# Recognition of a clostridial glucosyl-3-phosphoglycerate synthase by an antibody Fv

Target, glucosyl-3-phosphoglycerate synthase from Clostridia: MRVTAIIPAYNEENRIENVIIPALETEVLSNIIVIDDGSEDLTSEVASKFNIELIKLPKNVGKADAIKQGIQHCGNTSDIIVFLDGDLMGLTSHHLHQLISPVLQNEFDMTIGVFKSGRHTTDLAQMIAPNLSGQRAMKSYIAHEILDLEVSGYGIEVAISKLIKKKNLRTAHVFWENVSHVTKEEKVGISKGSIWRMKMYKDIVKHWLH

Starting Fv: VH: QVQLQESGPGLVKPSETLSLTCTVSGFTDDDFSSHWVRQAPGKGLEWLGVIDDIGNSVYNTPFTSRLTISVDTSKNQFSLKLSSVTAADTAVYYCARLEIGEEIHWGQGTLVTVSS VL: EIVLTQSPDFQSVTPKEKVTITCRASQSILTGLHWYQQKPDQSPKLLIKHAFILESGIPSRFSGSGSGTDFTLTINSLEAEDAATYYCQQKYNYPRTFGQGTKLEIK

The two are predicted to dock like this:
């Protein structure tokens, strides 16, 4: 079984190492692909220092299109695809084994990494809609269904949630202790973060109503 | 279960506007893309354009000035308008629908002849 | 615009033989290629998506391979009902484009 991790990154020079290093320490990962989505900082320079496959896009195309590039780059060479955000903090190879093993053993078609927290406010979106997590392991054919996403205004996580329902996939949540990522509020400041939070809730409500 | 049916005039005069509607039945209210493809008699397939459920569209380059694709989700329809037609626009016109996680579904096609 | 060139344009084949059809893209499209079958007076039917994934309900004698610029559709043991025109389509970039088609006939 061949297992490939796809790590989209945009302006993550200070955080991408926190994902690459645990991924390199995870023996079941046969390949690691970092997609630099047209970063303006040193993201590619930092990533290039590691024994991983780096794809630098000429401009920012968004997370969904960056993920699609990674899937197409894998082609027919992977049996399991793992998605990891480029800004995770506290990630370990143990977390990755927890995520991958149930799919590798064919117990589930997809696993979803959900942050375990003692503070409810930082995990509210994942508590309400755990299917919005960007950390997943899945059978390769499921990842290739994402390539059918055309001109959609929705994020890739919402599209995957719909795919799970339509295909009646066997899914499991994997609860990760001591893992988090930078919230959109922290990245863009409080006023811009409020705009991003509103868009996220709009997408959640639209998904549930339709 | 998803079924598509093209409808519209089979004969259009030169310089007028070709107008077709695709009616979709059996679909859910999920994300989708709706395509138009045509095929001149004895010729190959030609992709015309796509529209998503919220109205974002992309057209094939030769048609950007003449083609309009629109969607009406309340009627489960999407449509094509091609202005200033000539005999070169005589073709079978197909509609097609793709929802994530579903197989692509094609209409049966409708012949539109451009003739005076 | 990405141009797809199929080869051959036409092939006359004997039942039970292995048939190979090629599609060449004017630039790399990774695995963003689909194969369609079209019989006279019928809508196109998707056979292979993403270069190598067999669509549900399609017989296992059909297979696809390739990545980058060179792609192949293979029919391992031709059946009479496989007489049709075959099109490749790229779904890597807009506008979507089709190859010119390959017509297969049974001898």
């Amino acid at each position: 079984m061949r297992v490939t991790a796809i790590i989209p990154a945009y302006n993550e020079e200070n955080r991408i190492e926190n994902v690459i290093i645990p991924a390199l320490e995870t023996e079941v990962l046969s390949n690691i692909i970092v997609i630099d989505d047209g970063s303006e900082d040193l993201t590619s320079e930092v990533a290039s220092k590691f024994n991983i496959e780096l794809i630098k896009l000429p401009k920012n195309v968004g997370k969904a299109d960056a993920i699609k590039q990674g899937i197409q780059h894998c082609g027919n060479t992977s049996d399991i695809i793992v998605f990891l955000d480029g800004d995770l903090m506290g990630l370990t190879s143990h977390h990755l084994h927890q995520l991958i093993s149930p799919v590798l053993q064919n117990e589930f078609d997809m696993t979803i990494g959900v942050f375990k927290s003692g503070r409810h406010t930082t995990d509210l979106a994942q508590m309400i809609a755990p299917n919005l997590s960007g950390q997943r392991a899945m059978k390769s054919y499921i990842a290739h269904e994402i390539l059918d996403l055309e001109v959609s205004g929705y994020g890739i996580e919402v599209a995957i949630s719909k795919l799970i329902k339509k295909k009646n996939l066997r899914t499991a949540h994997v609860f990760w202790e001591n893992v988090s990522h930078v919230t959109k509020e922290e990245k863009v400041g409080i006023s811009k973060g409020s705009i991003w939070r509103m868009k996220m809730y709009k997408d959640i409500v639209k998904h549930w109503l339709h | 279960q998803v079924q598509l049916q093209e409808s519209g005039p089979g004969l259009v005069k030169p310089s007028e506007t070709l107008s077709l509607t695709c009616t979709v039945s059996g679909f859910t209210d999920d994300d989708f893309s709706s395509h138009w493809v045509r095929q001149a008699p004895g010729k190959g397939l030609e992709w015309l354009g796509v529209i998503d459920d919220i109205g974002n569209s992309v057209y094939n380059t030769p048609f950007t000035s003449r083609l309009t694709i629109s969607v009406d989700t309340s009627k489960n329809q999407f449509s094509l308008k091609l202005s200033s037609v000539t005999a070169a626009d005589t073709a079978v016109y197909y509609c097609a629908r793709l929802e994530i996680g579903e197989e692509i579904h094609w209409g049966q096609g409708t012949l539109v002849t451009v003739s005076s | 615009e990405i141009v797809l060139t199929q080869s051959p344009d036409f092939q006359s084949v004997t039942p039970k033989e292995k048939v190979t059809i090629t599609c060449r893209a004017s630039q790399s499209i990774l695995t963003g290629l689909h194969w369609y079958q079209q019989k006279p007076d019928q809508s196109p039917k998707l056979l292979i998506k993403h270069a190598f994934i067999l669509e549900s309900g399609i017989p296992s004698r059909f297979s696809g391979s390739g990545s980058g610029t060179d792609f192949t559709l293979t029919i391992n043991s031709l059946e009479a009902e496989d007489a049709a025109t075959y099109y490749c389509q790229q779904k890597y970039n807009y506008p979507r484009t089709f190859g010119q088609g390959t017509k297969l006939e049974i001898k």

All structures and binding outcomes here were predicted by computation, and none was measured. Numbering is sequential along each chain. Binder residues are marked VH or VL; unmarked residues belong to the target.

The site combined helices and loops. Its acidic patch, Glu145, Asp148 and Glu150, faced VL Lys49, VL Lys91 and VL Arg96, while the helical Lys162 and Lys166 faced VH carboxylates. His144, Leu147, Val151, Tyr154 and Ala159 offered packing surfaces. Each mutant was built on the parent sequence, meaning the best design up to that point.

## 1. VL F52W

VL F52W, compared with the parent sequence, produced equivalent predicted binding. In CDR-L2, VL Phe52 lay against Gly75, Asn76 and His144. Tryptophan kept the first two contacts but lost His144. The larger ring was tolerated without benefit, and phenylalanine stayed.

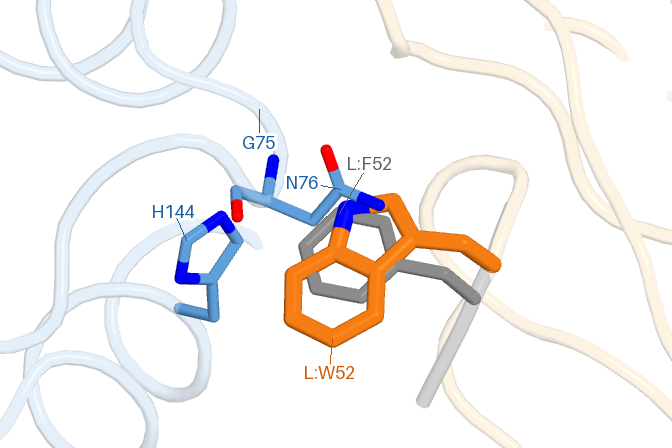
VL F52W beside Gly75, Asn76 and His144, with the old side chain gray, the new one orange and target residues blue. Here and below, any dashes link polar atoms that lie close in one sampled model; the text counts only contacts that most of the models share.

## 2. VH E102K

Next to the parent sequence, VH E102K was predicted to bind about equally well. The CDR-H3 glutamate only grazed Lys166, and lysine found no lasting partner. VH Glu99 lost its salt bridge to Lys166 while VH Ile100 gained packing there, perhaps in compensation. The mutation was not retained.

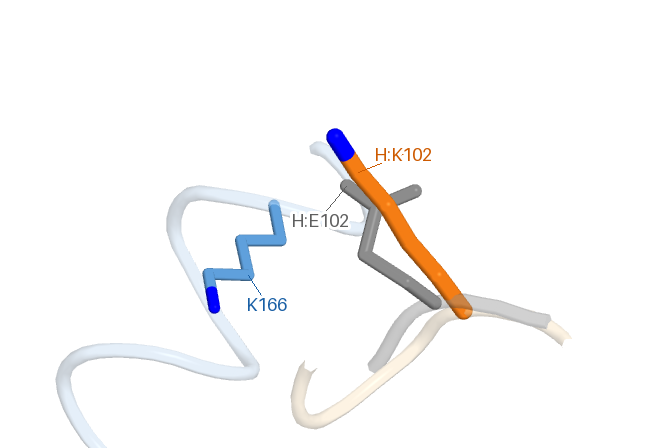
VH E102K with Lys166.

## 3. VL H50F

The VL H50F mutant was expected to bind less tightly than the parent sequence. VL His50, in CDR-L2, rested on Leu147 and hydrogen-bonded to Asp148. Phenylalanine cannot make that bond, a plausible cause, although the mutant gave no reliable structure to confirm it. Histidine was kept.

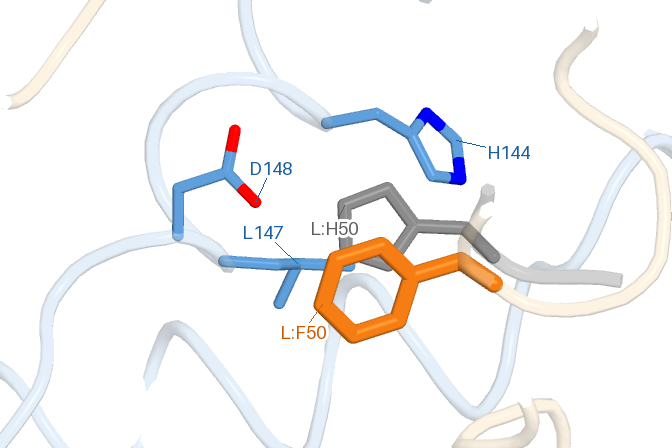
VL H50F with His144, Leu147 and Asp148.

## 4. VH I100L

The computed verdict on VH I100L was reduced binding. In CDR-H3, VH Ile100 touched Ala159 and made a backbone hydrogen bond to Lys166. The mutant could not be placed confidently and was dropped. Since the two side chains are isomers, branching probably mattered here as well as hydrophobicity.

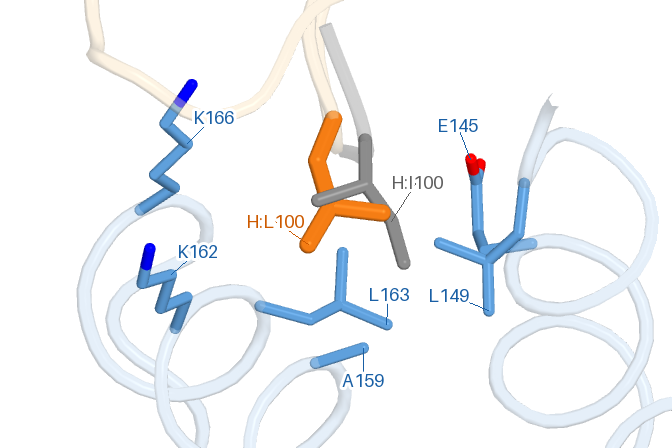
VH I100L with Leu149, Ala159, Lys162, Leu163 and Lys166.

## 5. VL F52L

VL F52L made predicted binding much weaker and was discarded. The parent's ring had covered Gly75, Asn76 and His144, whereas the leucine mutant had no dependable binding mode. Given that tryptophan was tolerated, this surface seemed to prefer a broad aromatic face to a smaller, branched side chain.

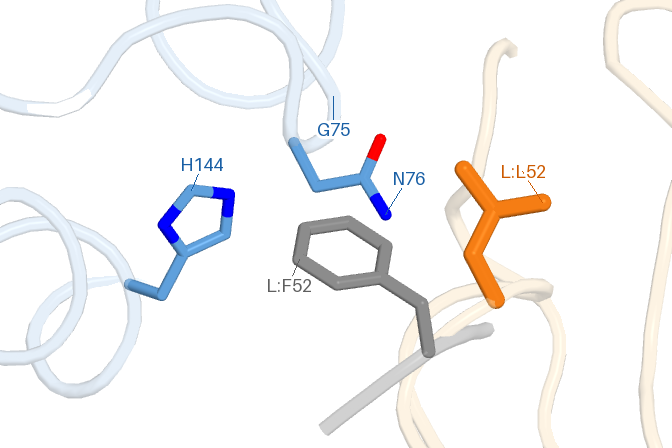
VL F52L with Gly75, Asn76 and His144.

## 6. VH D31Y + VL K91Y

VH D31Y + VL K91Y produced modelled binding equivalent to that of the parent sequence, which was kept. In CDR-H1, tyrosine gave up the salt bridge from VH Asp31 to Lys162 but still packed against Tyr154 and Lys162, adding Leu149, Val158, Ala159 and a hydrogen bond to the Gly155 backbone. In CDR-L3, the bridges from VL Lys91 to Asp148 and Glu150 gave way to glancing contacts with Gln72 and Leu147. New packing may have offset lost ion pairs, but neither mutation was tested alone.

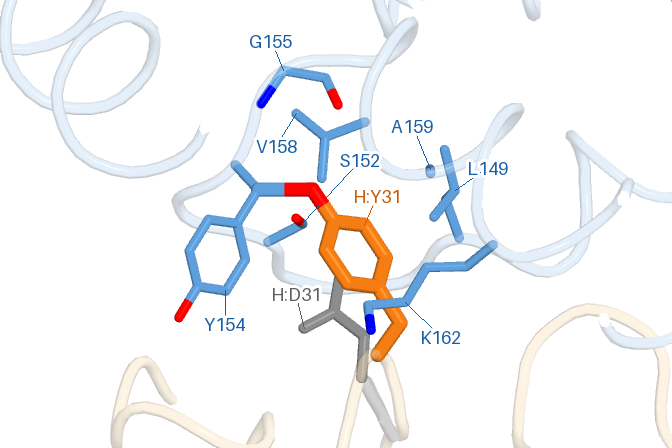
VH D31Y with Leu149, Tyr154, Gly155, Val158, Ala159 and Lys162.

## 7. VL I29H + VL H50Y

Next to the parent sequence, VL I29H + VL H50Y was predicted to bind far worse. VL Ile29, in CDR-L1, had merely brushed Gln72, while VL His50 bonded to Asp148. The mutant's placement was uncertain. Losing that histidine may again have hurt, though VL I29H could also have disturbed its own loop. Neither was kept.

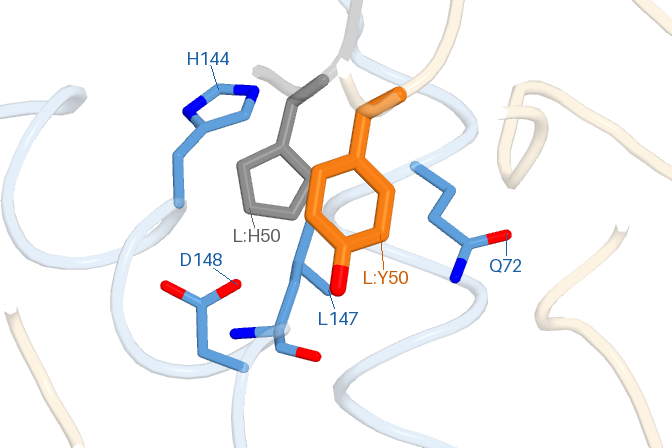
VL H50Y with Gln72, His144, Leu147 and Asp148.

## 8. VL H50V + VL F52M

The VL H50V + VL F52M mutant was expected to bind far less tightly than the parent sequence and was set aside. No trustworthy complex emerged. The pair removed both a hydrogen-bond partner for Asp148 and the ring against Gly75 and Asn76, and either loss could have contributed.

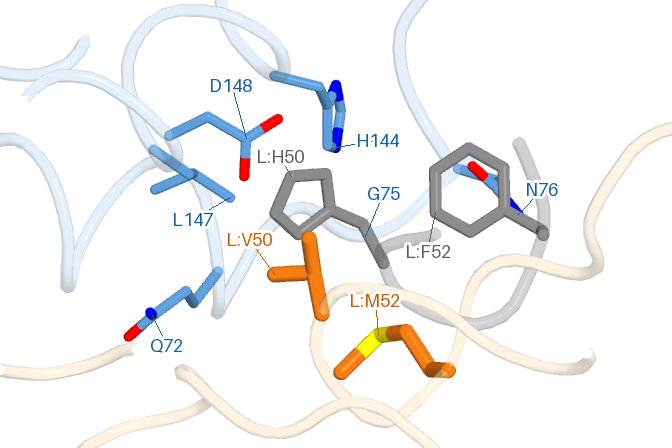
VL H50V + VL F52M with Gly75, Asn76, His144, Leu147 and Asp148.

## 9. VL I53M

The verdict on VL I53M was improved predicted binding, and this mutant became the parent sequence. At this CDR-L2 position, both isoleucine and methionine leaned on His144, so the contacts did not explain the gain. The flexible thioether may simply have fitted the imidazole ring better.

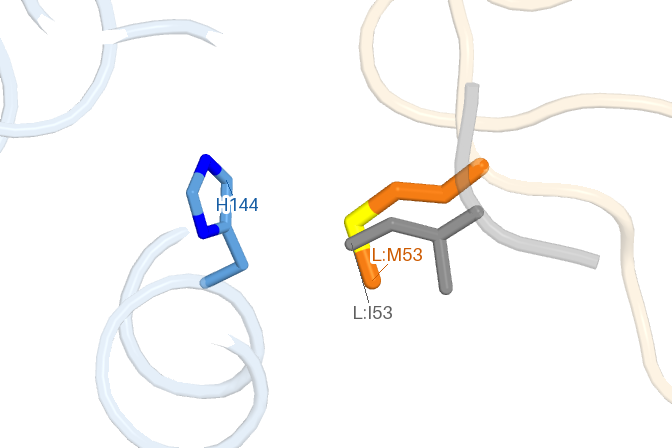
VL I53M with His144.

## 10. VL R96H

VL R96H made modelled binding stronger and was carried forward. The CDR-L3 arginine had formed a salt bridge with Glu150, which histidine scarcely reached. Glu150 instead gained hydrogen bonds from VH Ser33 and VH His35 while losing one from VL Tyr94; VL Thr31 also lost its bond to the Gln72 backbone. The shorter side chain may have let Glu150 settle among better-placed donors.

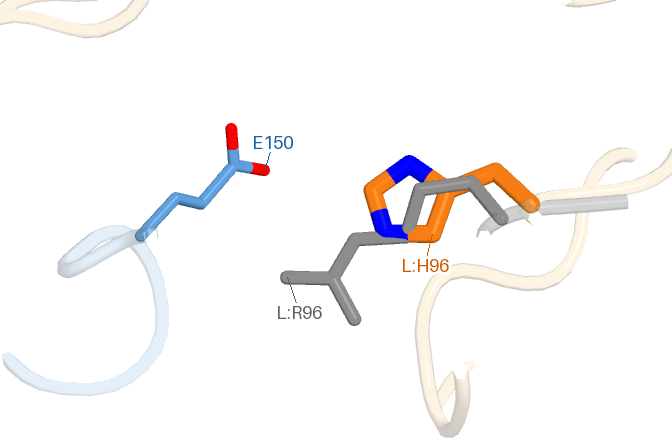
VL R96H with Glu150.

## 11. VH S34A + VH I54E

VH S34A + VH I54E, compared with the parent sequence, produced much tighter predicted binding, and both were adopted. In CDR-H2, VH Ile54 had lacked a stable contact, whereas glutamate formed a salt bridge with Lys206. VH residue 34, in CDR-H1, engaged the target in neither form. The new ion pair was the likelier cause, but an internal effect of alanine could not be excluded.

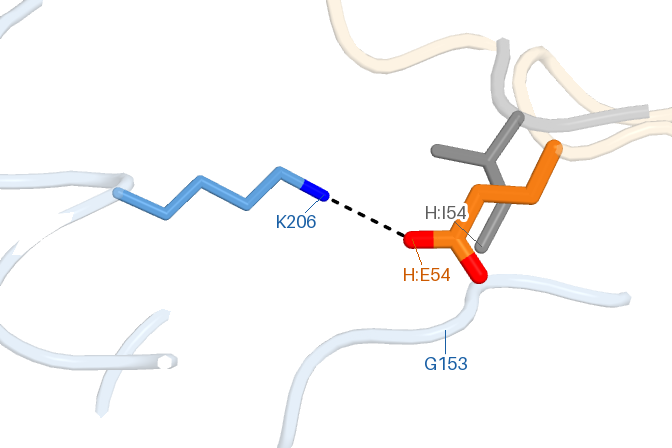
VH I54E with Gly153 and Lys206.

## 12. VH E102Q

Next to the parent sequence, VH E102Q bound worse in the prediction and was not kept. VH Glu102 now packed against Lys166, which glutamine only skimmed. VH Ile100 also lost contact with Lys162 and Leu163, and VH Asp31 with Tyr154. Because glutamine is similar in size, the negative charge probably helped seat CDR-H3 in this parent.

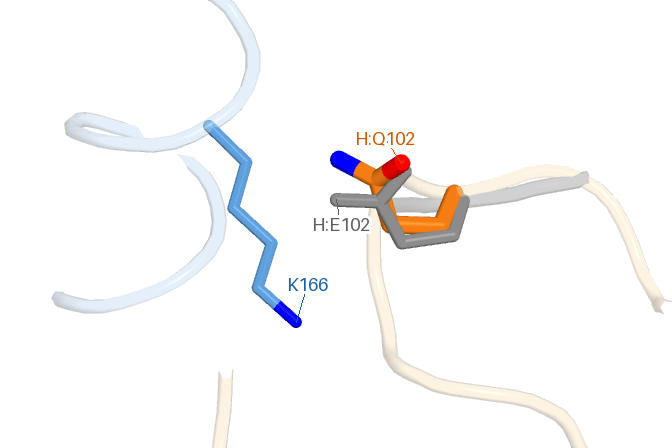
VH E102Q with Lys166.

## 13. VH G101T

The VH G101T mutant was expected to bind much less tightly than the parent sequence. VH Gly101, in CDR-H3, lay just within reach of Glu145, Leu163 and Lys167, and the mutant could not be positioned reliably. Threonine may have crowded the helices or resisted a backbone conformation open to glycine, which was retained.

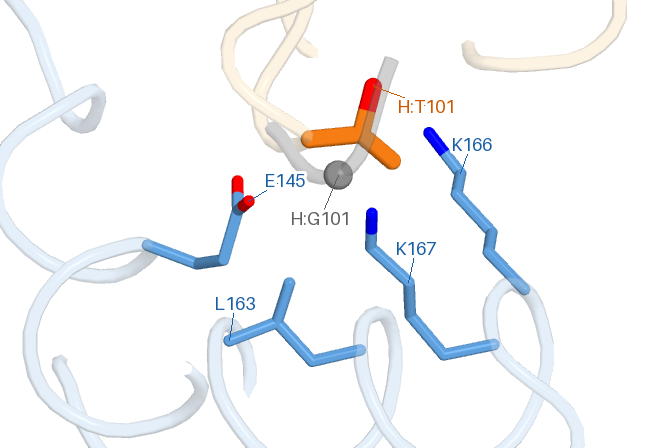
VH G101T laid onto the parent's pose, with Glu145, Leu163, Lys166 and Lys167.

## 14. VH S33Y + VL Y92L

The modelled verdict on VH S33Y + VL Y92L was reduced binding, so the parent sequence stood. VH Ser33, in CDR-H1, had hydrogen-bonded to Glu150; tyrosine bonded to that residue's backbone and spread across Leu149 to Ser152. In CDR-L3, leucine largely lost the packing of VL Tyr92 against Gln72. VH Ile100 also exchanged Ala159 and Lys162 for Asp148. Broader local contact apparently came with a poorer overall fit, though neither mutation could be blamed alone.

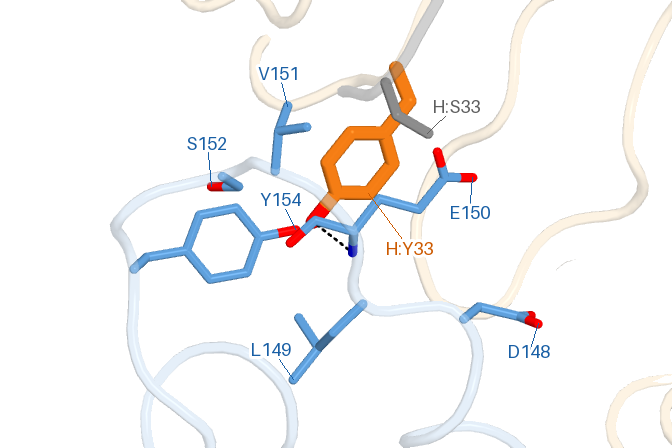
VH S33Y with Leu149, Glu150, Val151 and Ser152.

## 15. VH E102K

VH E102K made predicted binding much weaker than that of the current parent sequence and was rejected. Lysine lost the glutamate's contact with Lys166. Lys162 lost its bridge to VH Asp29 and its packing with VH Ile100, and VH Val50 left Val151. The same mutation had been neutral in mutant 2, when the glutamate hardly met Lys166. Closer contact had probably made charge reversal costly.

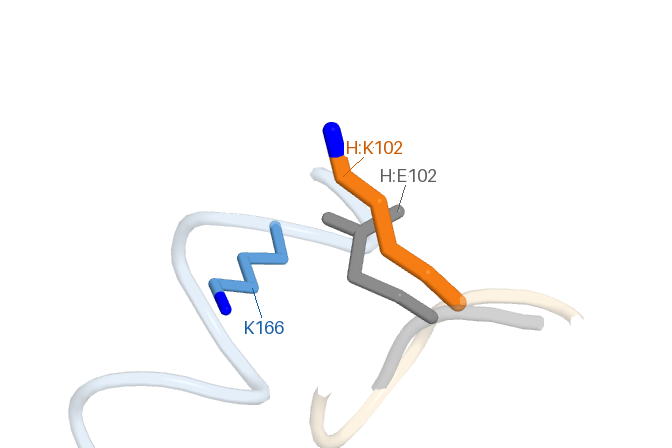
VH E102K with Lys166.

## 16. VH E99D

VH E99D, compared with the parent sequence, produced far looser computed binding. VH Glu99, in CDR-H3, formed a salt bridge with Lys166, whereas aspartate held no persistent contact. Binder contacts with Val151, Ala159 and Lys162 were lost too. With charge conserved, the missing methylene suggested that reach mattered, and glutamate stayed.

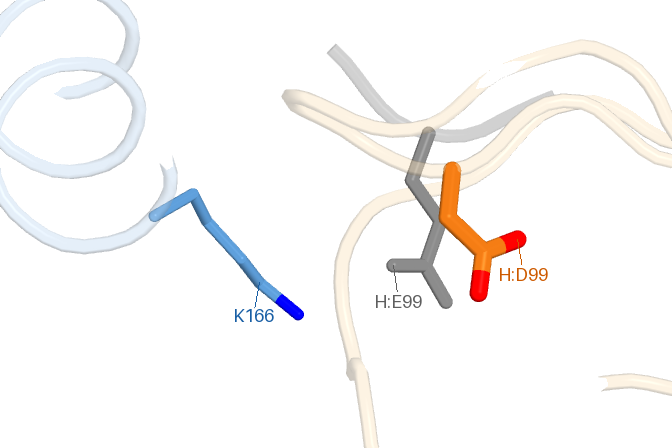
VH E99D with Lys166.

## 17. VH N56V

Next to the parent sequence, VH N56V was predicted to bind about equally well. The CDR-H2 asparagine made only marginal contact with Val151, and valine made none that lasted. The position appeared peripheral, and the mutation was not adopted.

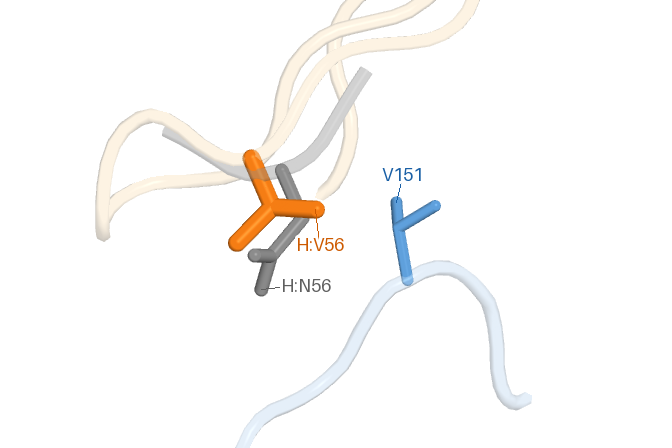
VH N56V with Val151.

## What the target asked of a binder

The best design was mutant 11, carrying VH S34A + VH I54E + VL I53M + VL R96H. It was predicted to bind far better than the starting Fv, with a confidently modelled interface.

Final Fv: VH: QVQLQESGPGLVKPSETLSLTCTVSGFTDDDFSAHWVRQAPGKGLEWLGVIDDEGNSVYNTPFTSRLTISVDTSKNQFSLKLSSVTAADTAVYYCARLEIGEEIHWGQGTLVTVSS VL: EIVLTQSPDFQSVTPKEKVTITCRASQSILTGLHWYQQKPDQSPKLLIKHAFMLESGIPSRFSGSGSGTDFTLTINSLEAEDAATYYCQQKYNYPHTFGQGTKLEIK

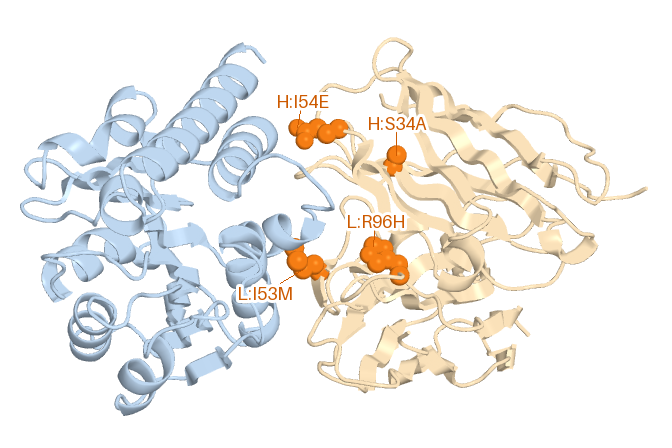
The final complex, with the target pale blue, the binder pale orange and side chains that differ from the start as orange spheres.

The predictions favored VH carboxylates facing the target's lysines: VH Asp29 and VH Asp31 at Lys162, full-length VH Glu99 and VH Glu102 at Lys166, and probably VH Glu54 at Lys206. Within CDR-H3 they preferred β-branched VH Ile100 against Leu149, Ala159, Lys162 and Leu163, followed by glycine.

On the acidic patch, the favored arrangement paired VL Lys49 with Glu145 and Asp148, and the polar ring of VL His50 with Asp148. Glu150 was held by VL Lys91, VH Ser33 and VH His35, with histidine preferred to arginine at VL position 96. Around His144, the models favored an aromatic ring at VL position 52 and methionine at VL position 53.

The predictions argued against replacing VL His50, making VL Phe52 aliphatic, exchanging VH Ile100 for leucine, adding bulk at VH Gly101 or shortening VH Glu99. Once VH Glu102 lay against Lys166, they also disfavored removing or reversing its charge.